# Editing a minibinder against an Opitutaceae toxin

The target is a toxin from unclassified Opitutaceae, possibly a single domain of it.

Target sequence: MSRYHLTPVALADATSIQDYIAQDSPGAAVRWLDALEQLLSRLAENPQMGRPREELRPRLRSIPLGRYVVFYRESKRGVEIIRVLHSARDIQTLFSRS

Starting binder: DDEEDRALDRYNSLFFRFFNENRPLLKELVASLRRGEVDEDLLRRFRRRLPSAAAEMRSLRRFIFGDDGEISEDELLEDFLAYAEAVQ

Computed backbone of the complex, before any changes:
Amino acid sequence: MSRYHLTPVALADATSIQDYIAQDSPGAAVRWLDALEQLLSRLAENPQMGRPREELRPRLRSIPLGRYVVFYRESKRGVEIIRVLHSARDIQTLFSRS
Amino acid sequence: DDEEDRALDRYNSLFFRFFNENRPLLKELVASLRRGEVDEDLLRRFRRRLPSAAAEMRSLRRFIFGDDGEISEDELLEDFLAYAEAVQ
Repeated sequence: MSRYHLTPVALADATSIQDYIAQDSPGAAVRWLDALEQLLSRLAENPQMGRPREELRPRLRSIPLGRYVVFYRESKRGVEIIRVLHSARDIQTLFSRS
Repeated sequence: DDEEDRALDRYNSLFFRFFNENRPLLKELVASLRRGEVDEDLLRRFRRRLPSAAAEMRSLRRFIFGDDGEISEDELLEDFLAYAEAVQ
């Protein structure tokens, strides 16, 4: 069965976003998490949905979720979620530190 | 698959153990990067510690995800820095 898996960094990203949203609206935070989980399940079934981001890392892909962007890589078991970042973040700087 | 799930738990445990062993160094690195500074000495010190942890972590990734899961030491460095930044 195809699966998704969050890296430690991606889990920390999602947790921080959920906490941020919950400060204004706990209900919105729950709906955001539900939307994220639904998107990740769809990605696991169709890893090619997102656009390629080879300029950031080999085999990296991204797909939007509202004001956020999910970064992931296809794997033999589905997808591995690498980061979940606000779309206004300087994405190139975040991935180019190495 | 129970074997893959146990391997994933092992990978995560190694990640967190190495992070915690190097937390002060990683916090200093993140702080310097946020100021727009590159502390080459701190970066070099962290890079010297990385290979021993990287070997087992890369082996576990290959078992769990196959060849598509391979990561470089530089990618692993970025992951530790990103995690340190995310959790402050």

Nothing here was tested in an assay: every structure and every effect on binding is a model's prediction.

## Glu4→Trp, Asp5→Glu, Glu75→Asp, Asp79→Ala

With these edits to the binder, predicted affinity falls far below that of the starting design. Originally, Glu4 in helix 1 forms a salt bridge with target Arg77, and Asp5 with target Arg3 and Arg77. In helix 3, Glu75 and Asp79 meet target Arg57. The variant cannot be placed reliably, perhaps because acids facing arginines are removed or resized.

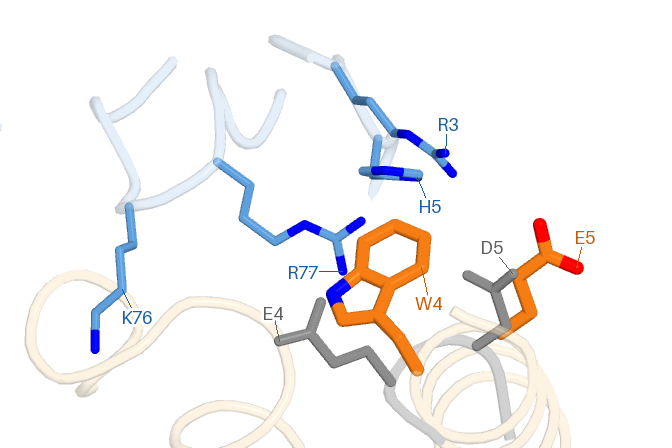
Glu4→Trp and Asp5→Glu near target Arg3 and Arg77, with old side chains gray, new ones orange and target residues blue. The close-ups each come from a single predicted structure, whose polar contacts are dashed; the discussion ignores those that don't recur across predictions.

## Leu8→Asn, Arg61→Asn, Phe65→Asn, Tyr83→Phe

Carrying these edits, the binder is expected to bind much less avidly. Leu8 had rested on target His5, and Tyr83 on target Pro8, Val9 and Ala12. In helix 2, Arg61 paired with target Glu80, while Phe65 covered target Ser75 and Glu80. No dependable complex emerges; small polar asparagines may replace this packing and charge poorly.

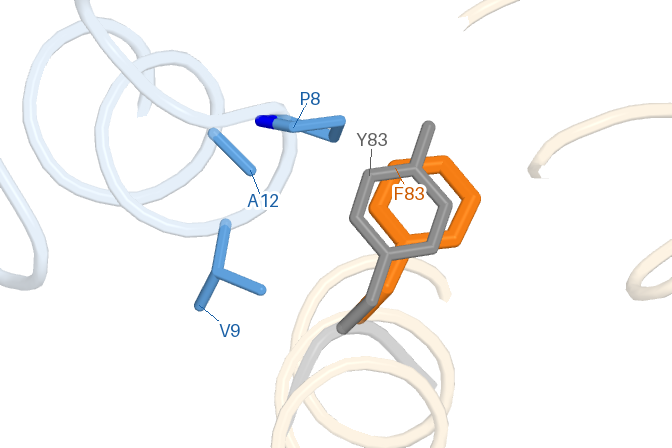
Tyr83→Phe, overlaid on the earlier pose, beside target Pro8, Val9 and Ala12.

## Asp5→Asn, Leu8→Asp, Glu70→Thr, Glu75→Tyr

These edits yield a far looser binder in the model, with no settled binding mode. Asn5 lacks the charge that paired with target Arg3 and Arg77, Asp8 replaces a nonpolar contact with target His5, and Tyr75 removes an acid beside target Arg57. Any could contribute, whereas the loop residue Glu70 had only grazed target Arg73.

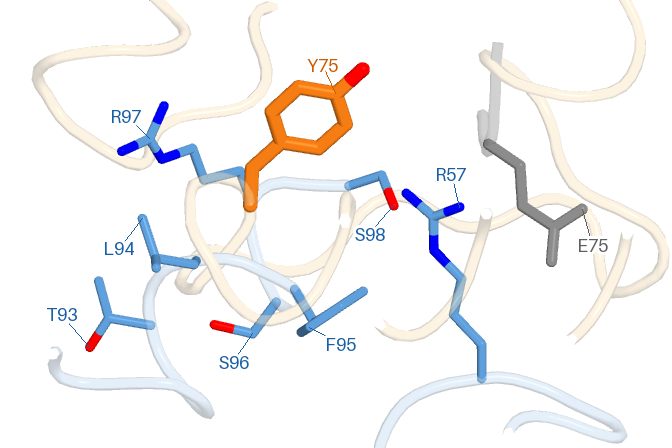
Glu75→Tyr, overlaid on the earlier pose, near target Arg57 and Phe95 to Ser98.

## Asn12→Asp, Phe65→Tyr

This variant is predicted to be a stronger binder than the starting design. Tyr65 keeps the ring against target Ser75 and Glu80, adding a hydroxyl that may suit these polar neighbors. Asp12, in helix 1, brushes target His5 as well as Pro8, while binder Ala82 leaves target Val9. These small shifts do not show which edit helps. Both are carried forward.

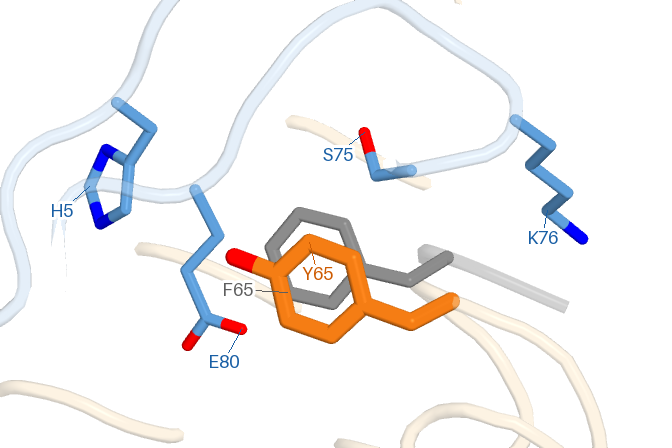
Phe65→Tyr beside target His5, Ser75, Lys76 and Glu80.

## Ile64→Asp, Asp68→Tyr

The variant behaves computationally as a severely compromised binder relative to the best design so far. Tyr68 spreads from its loop over target Arg59, Glu74 and Ser75 but forfeits the salt bridge to Arg59. Asp64, like the isoleucine, only skims target Lys76. Binder Glu4 and Glu75 also lose salt bridges to target Lys76 and Arg57, respectively, suggesting that the added packing cannot repay the lost charge pairs.

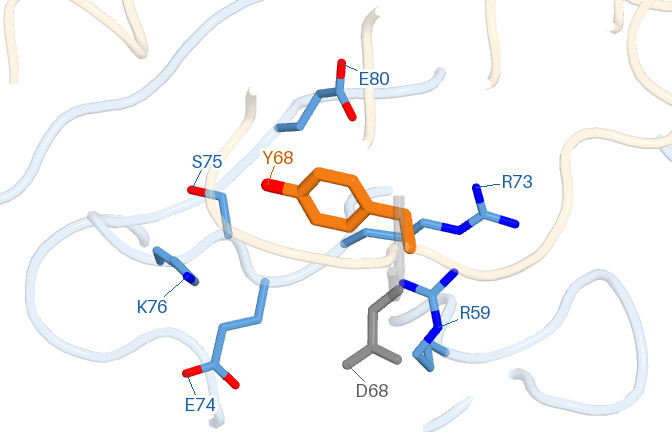
Asp68→Tyr near target Arg59, Glu74 and Ser75.

## Leu25→Ile, Arg45→Glu, Glu78→Asp, Ala86→Ile

With these edits, predicted affinity rises far above that of the best design so far. In helix 3, Ile86 lies against target Ala12 and Asp13, giving up alanine's backbone hydrogen bond to target Ser16. Asp78 retains the salt bridge to target Arg57 and hydrogen bonds to target Ser98. Elsewhere, binder Tyr65 gains contact with target Arg77. Positions 25 and 45 make no lasting target contact. Better nonpolar filling at 86 is a plausible but unisolated cause, and all four edits are kept.

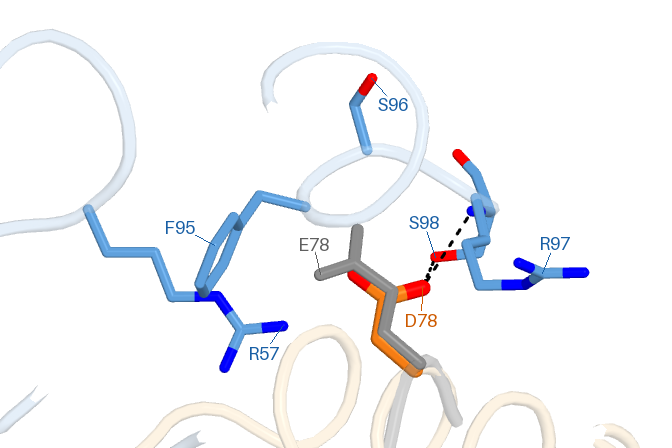
Glu78→Asp near target Arg57, Arg97 and Ser98.

## Leu33→Lys, Tyr83→Lys

With this pair, the binder is expected to bind about as avidly as the best design so far. Lys83 abandons tyrosine's packing on target Pro8 and Val9 and only grazes Ala12, while Lys33 in helix 1 brings a like charge near target Arg97. A hydrogen bond gained between binder Asp12 and target His5 might compensate, but the contacts do not really explain the tolerance. Neither edit is kept.

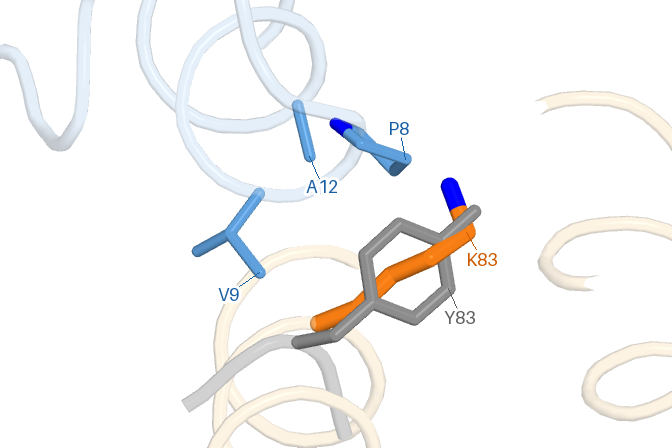
Tyr83→Lys beside target Pro8, Val9 and Ala12.

## Glu4→Lys, Leu8→Thr, Leu81→Glu, Ile86→Trp

Applied together, these edits yield a much looser predicted binder that has no trustworthy placement. Lys4 reverses a charge that paired with target Lys76 and Arg77, making repulsion likely. Thr8 offers target His5 less nonpolar surface, and Trp86 may crowd target Ala12 and Asp13. Leu81 had only brushed target Arg97 and Ser98.

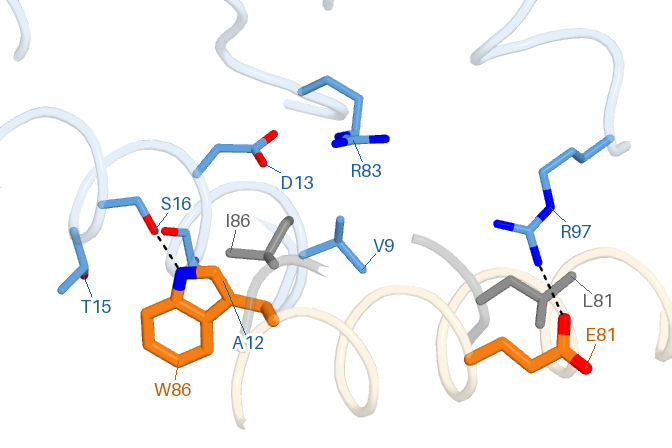
Ile86→Trp and Leu81→Glu near target Ala12, Asp13 and Arg97.

## Phe63→Arg, Ile64→Glu

This variant is modelled as a far weaker binder than the best design so far. Arg63 loses phenylalanine's light touch on target Lys76, and Glu64 loses the backbone hydrogen bond to that lysine. Binder Asp5 and Tyr65 also let go of target Arg77. Charging two nonpolar positions may unsettle how helix 2 meets this target loop.

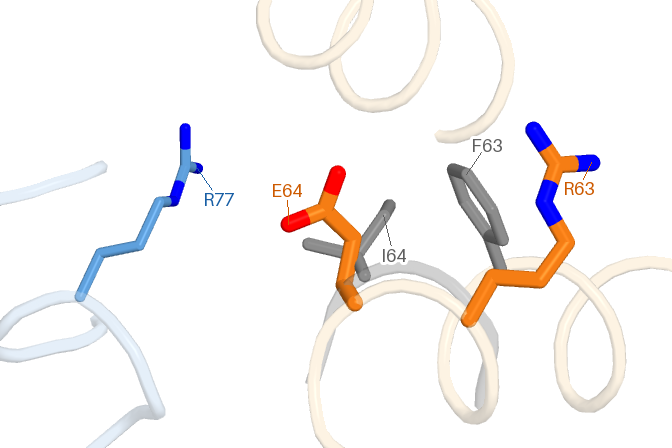
Ile64→Glu and Phe63→Arg near target Arg77.

## Asn20→Asp, Glu70→Asp, Ile86→Asn, Val87→Thr

In the prediction, this variant behaves as a compromised binder. Asn86 still meets target Ala12 but trades packing against target Asp13 for a hydrogen bond, and Thr87 loses valine's slight contact with Ala12. Asp70 skims target Arg59, and position 20 stays off the interface. The binder's C-terminal end may be better served by nonpolar surface.

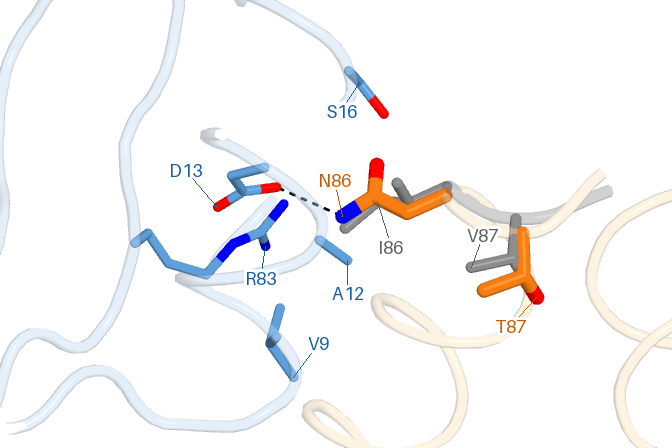
Ile86→Asn and Val87→Thr near target Ala12, Asp13 and Ser16.

## Glu4→Asp, Phe15→Met, Tyr65→Pro, Asp68→Glu

These edits sharply decrease computed affinity and leave the complex uncertain. Pro65 removes the ring covering target Ser75, Arg77 and Glu80 and could distort helix 2. Met15 removes another ring from target Pro8. The acid swaps preserve charge but alter reach, at 4 toward target Lys76 and Arg77 and at 68 beside target Arg59.

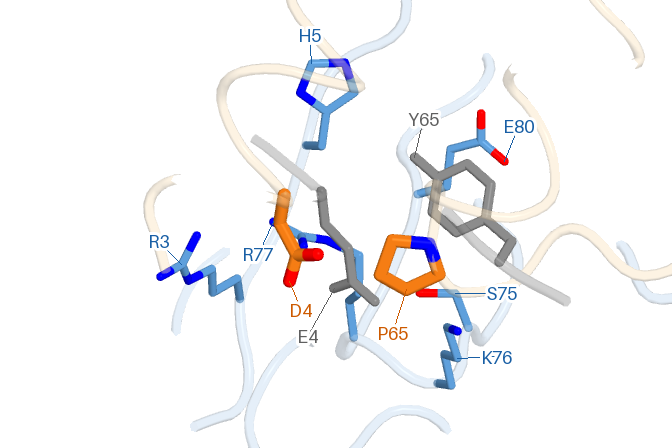
Tyr65→Pro and Glu4→Asp, overlaid on the earlier pose, near target Ser75, Lys76, Arg77 and Glu80.

## Asp5→Gly, Asp12→Glu, Phe16→Gly, Ile86→Gln

With these edits, the binder is predicted to bind far less avidly. Gly5 loses the salt bridges to target Arg3 and Arg77, and both Glu12 and Gly16 leave target Pro8. Gln86 keeps its packing and adds a hydrogen bond to target Asp13, so the damage more likely lies in helix 1, which the glycines may also destabilize.

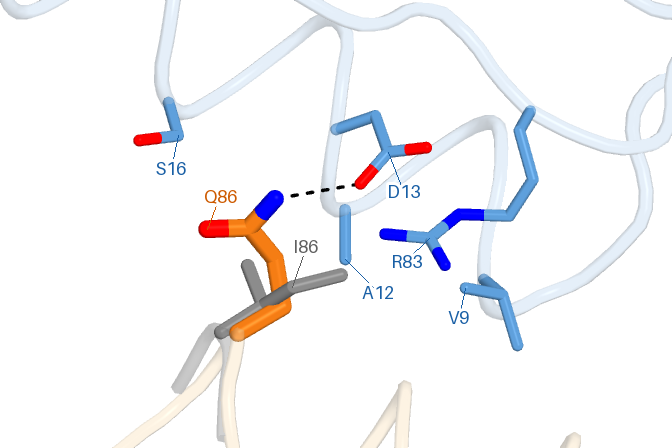
Ile86→Gln near target Ala12, Asp13 and Ser16.

## Asp74→Leu, Asp78→Glu

This pair of helix 3 edits yields a looser binder in the model. Glu78 reproduces aspartate's bonds to target Arg57 and Ser98, and Leu74 loses only a faint contact with Ser98. Elsewhere, binder Tyr65 leaves target Arg77 and binder Glu75 stops packing against target Arg57. A shifted fit may be responsible, since the local contacts explain little.

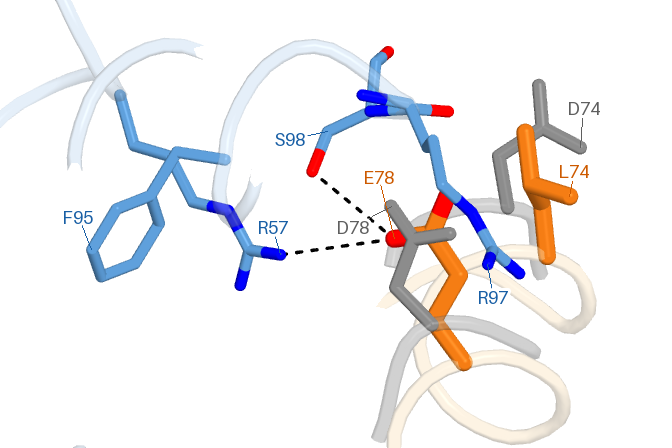
Asp78→Glu and Asp74→Leu near target Arg57, Arg97 and Ser98.

## Asp5→Val, Arg47→Leu, Leu77→Glu, Asp79→Val

This variant is a much weaker predicted binder, and its position on the target is unresolved. Valine cannot form the salt bridges that Asp5 made with target Arg3 and Arg77, or Asp79 with target Arg57, which probably matters. Leu77, which lay against target Ser98, becomes charged, while Arg47 had been marginal there.

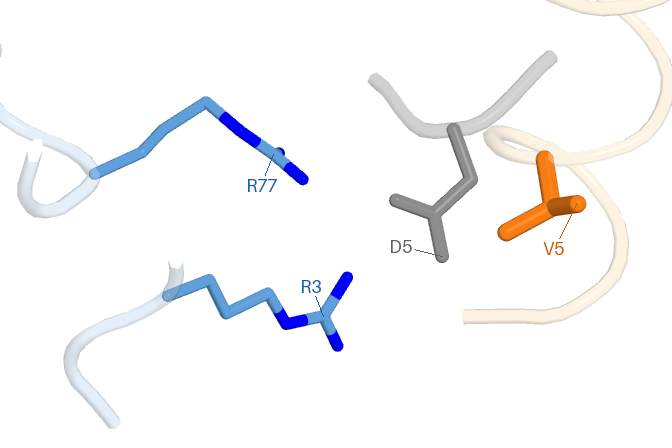
Asp5→Val, overlaid on the earlier pose, beside target Arg3 and Arg77.

## Phe16→Val, Leu33→Ala, Glu37→Asp, Asp67→Glu

The variant behaves as an improved binder in the prediction. Val16 gives up contact with target Pro8, Ala33 no longer grazes target Arg97, and loop positions 37 and 67 remain clear of the target. Meanwhile, binder Asp12 gains a hydrogen bond to target His5, and binder Asp78 settles against target Ser98. The benefit seems indirect, although the same gains accompanied the neutral lysine variant and so cannot fully explain it. All four edits are carried forward.

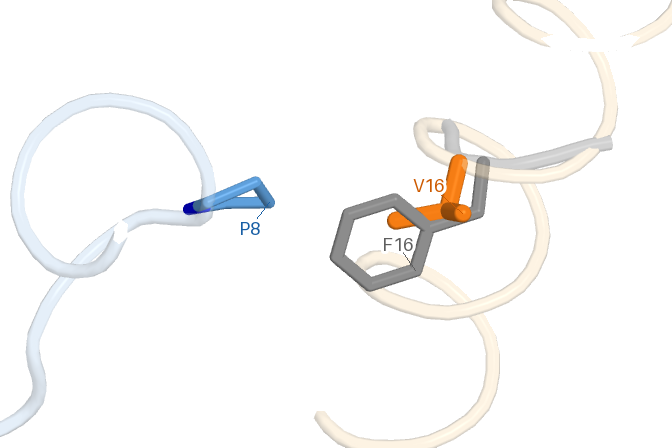
Phe16→Val beside target Pro8.

## Leu8→Arg, Asp12→Tyr, Leu77→Ala, Ile86→Phe

Predicted affinity drops far below that of the best design so far, and no reliable complex forms. Arg8 and Tyr12 replace both the leucine resting on target His5 and the aspartate hydrogen-bonded to it. Ala77 offers less surface to target Ser98, and Phe86 may be too bulky beside target Ala12 and Asp13.

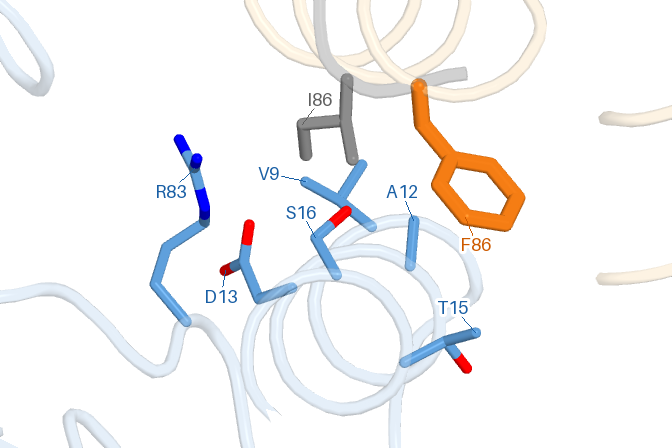
Ile86→Phe near target Ala12, Asp13 and Ser16.

## Phe15→Val, Asp68→Leu, Glu70→Lys, Tyr83→Trp

With these edits, the binder is expected to bind much less avidly, and its orientation is uncertain. Both rings on target Pro8 and Val9 change, shrinking to valine at 15 and growing at 83. The loop also loses two acids, including Asp68, which had a backbone hydrogen bond to target Arg59. Either altered packing or altered charge could be responsible.

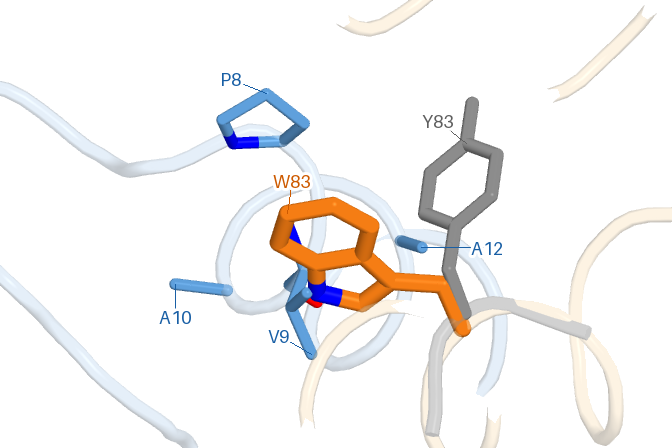
Tyr83→Trp, overlaid on the earlier pose, beside target Pro8, Val9 and Ala12.

## Tyr65→Leu, Ile86→Ala

These two edits yield a far looser computed binder. Leu65 retains target Ser75 and Glu80 but contacts Arg73 in place of Arg77. Ala86 leaves target Asp13 and regains its backbone hydrogen bond to target Ser16. Binder residues 63 and 64 gain backbone bonds to target Lys76, yet these apparently cannot offset the smaller side chains.

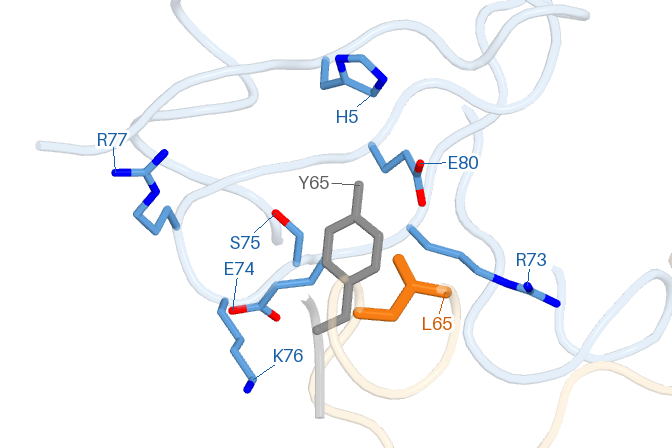
Tyr65→Leu near target Arg73, Ser75, Arg77 and Glu80.

## Arg47→Lys, Tyr65→Phe, Asp68→Ile, Asp74→Arg

This variant is predicted to be a weaker binder than the best design so far. Phe65 keeps tyrosine's packing partners, and Ile68 keeps the backbone bond to target Arg59 while adding packing. Lys47 loses a faint contact with target Ser98, and Arg74 brushes target Arg97 and Ser98. The contacts show little harm; the missing hydroxyl or reduced negative charge may account for the decline.

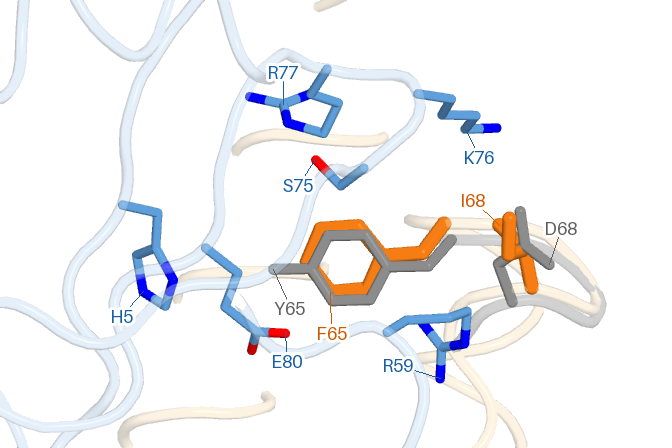
Tyr65→Phe and Asp68→Ile near target Arg59, Ser75, Arg77 and Glu80.

## The best design and what the target wants

The best design overall combines Asn12→Asp, Phe16→Val, Leu25→Ile, Leu33→Ala, Glu37→Asp, Arg45→Glu, Phe65→Tyr, Asp67→Glu, Glu78→Asp and Ala86→Ile. It is predicted to bind far better than the start, with a confidently modelled interface.

Final binder: DDEEDRALDRYDSLFVRFFNENRPILKELVASARRGDVDEDLLREFRRRLPSAAAEMRSLRRFIYGEDGEISEDELLDDFLAYAEIVQ

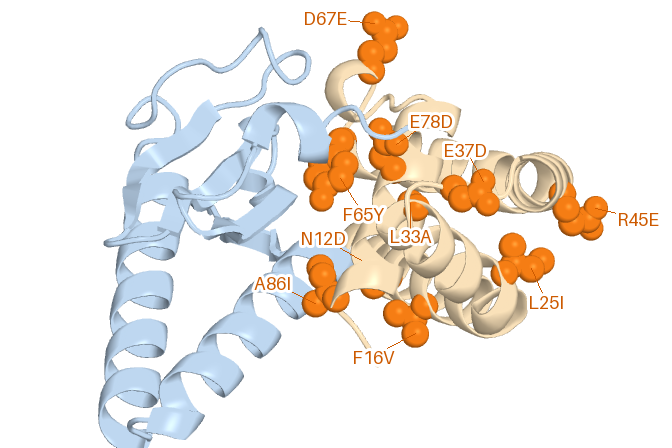
The whole final complex, with the target pale blue, the binder pale orange and side chains differing from the start as orange spheres.

Because edits always came in groups, individual preferences remain inferences. The predictions favor binder acids facing the target's basic residues: Glu4 and Asp5 toward Arg3, Lys76 and Arg77; Glu75 and Asp79 toward Arg57; and Glu85 toward Arg97. They also favor binder Asp12 and Asp78 as hydrogen-bond partners for target His5 and Ser98, respectively, and Asp68 beside target Arg59.

For packing, they favor binder Leu8 on target His5, Phe15 on target Pro8 and Val9, Tyr65 across target Ser75, Arg77 and Glu80, and a medium-sized nonpolar Ile86 on target Ala12 and Asp13. Binder Tyr83 shares the Pro8 patch, although a variant with lysine there is tolerated, and the ring at 16 is dispensable.

The predictions disfavor removing or reversing the interface acids, charging binder positions 63 and 64, losing the ring at 65, and making 86 tiny, polar or aromatic.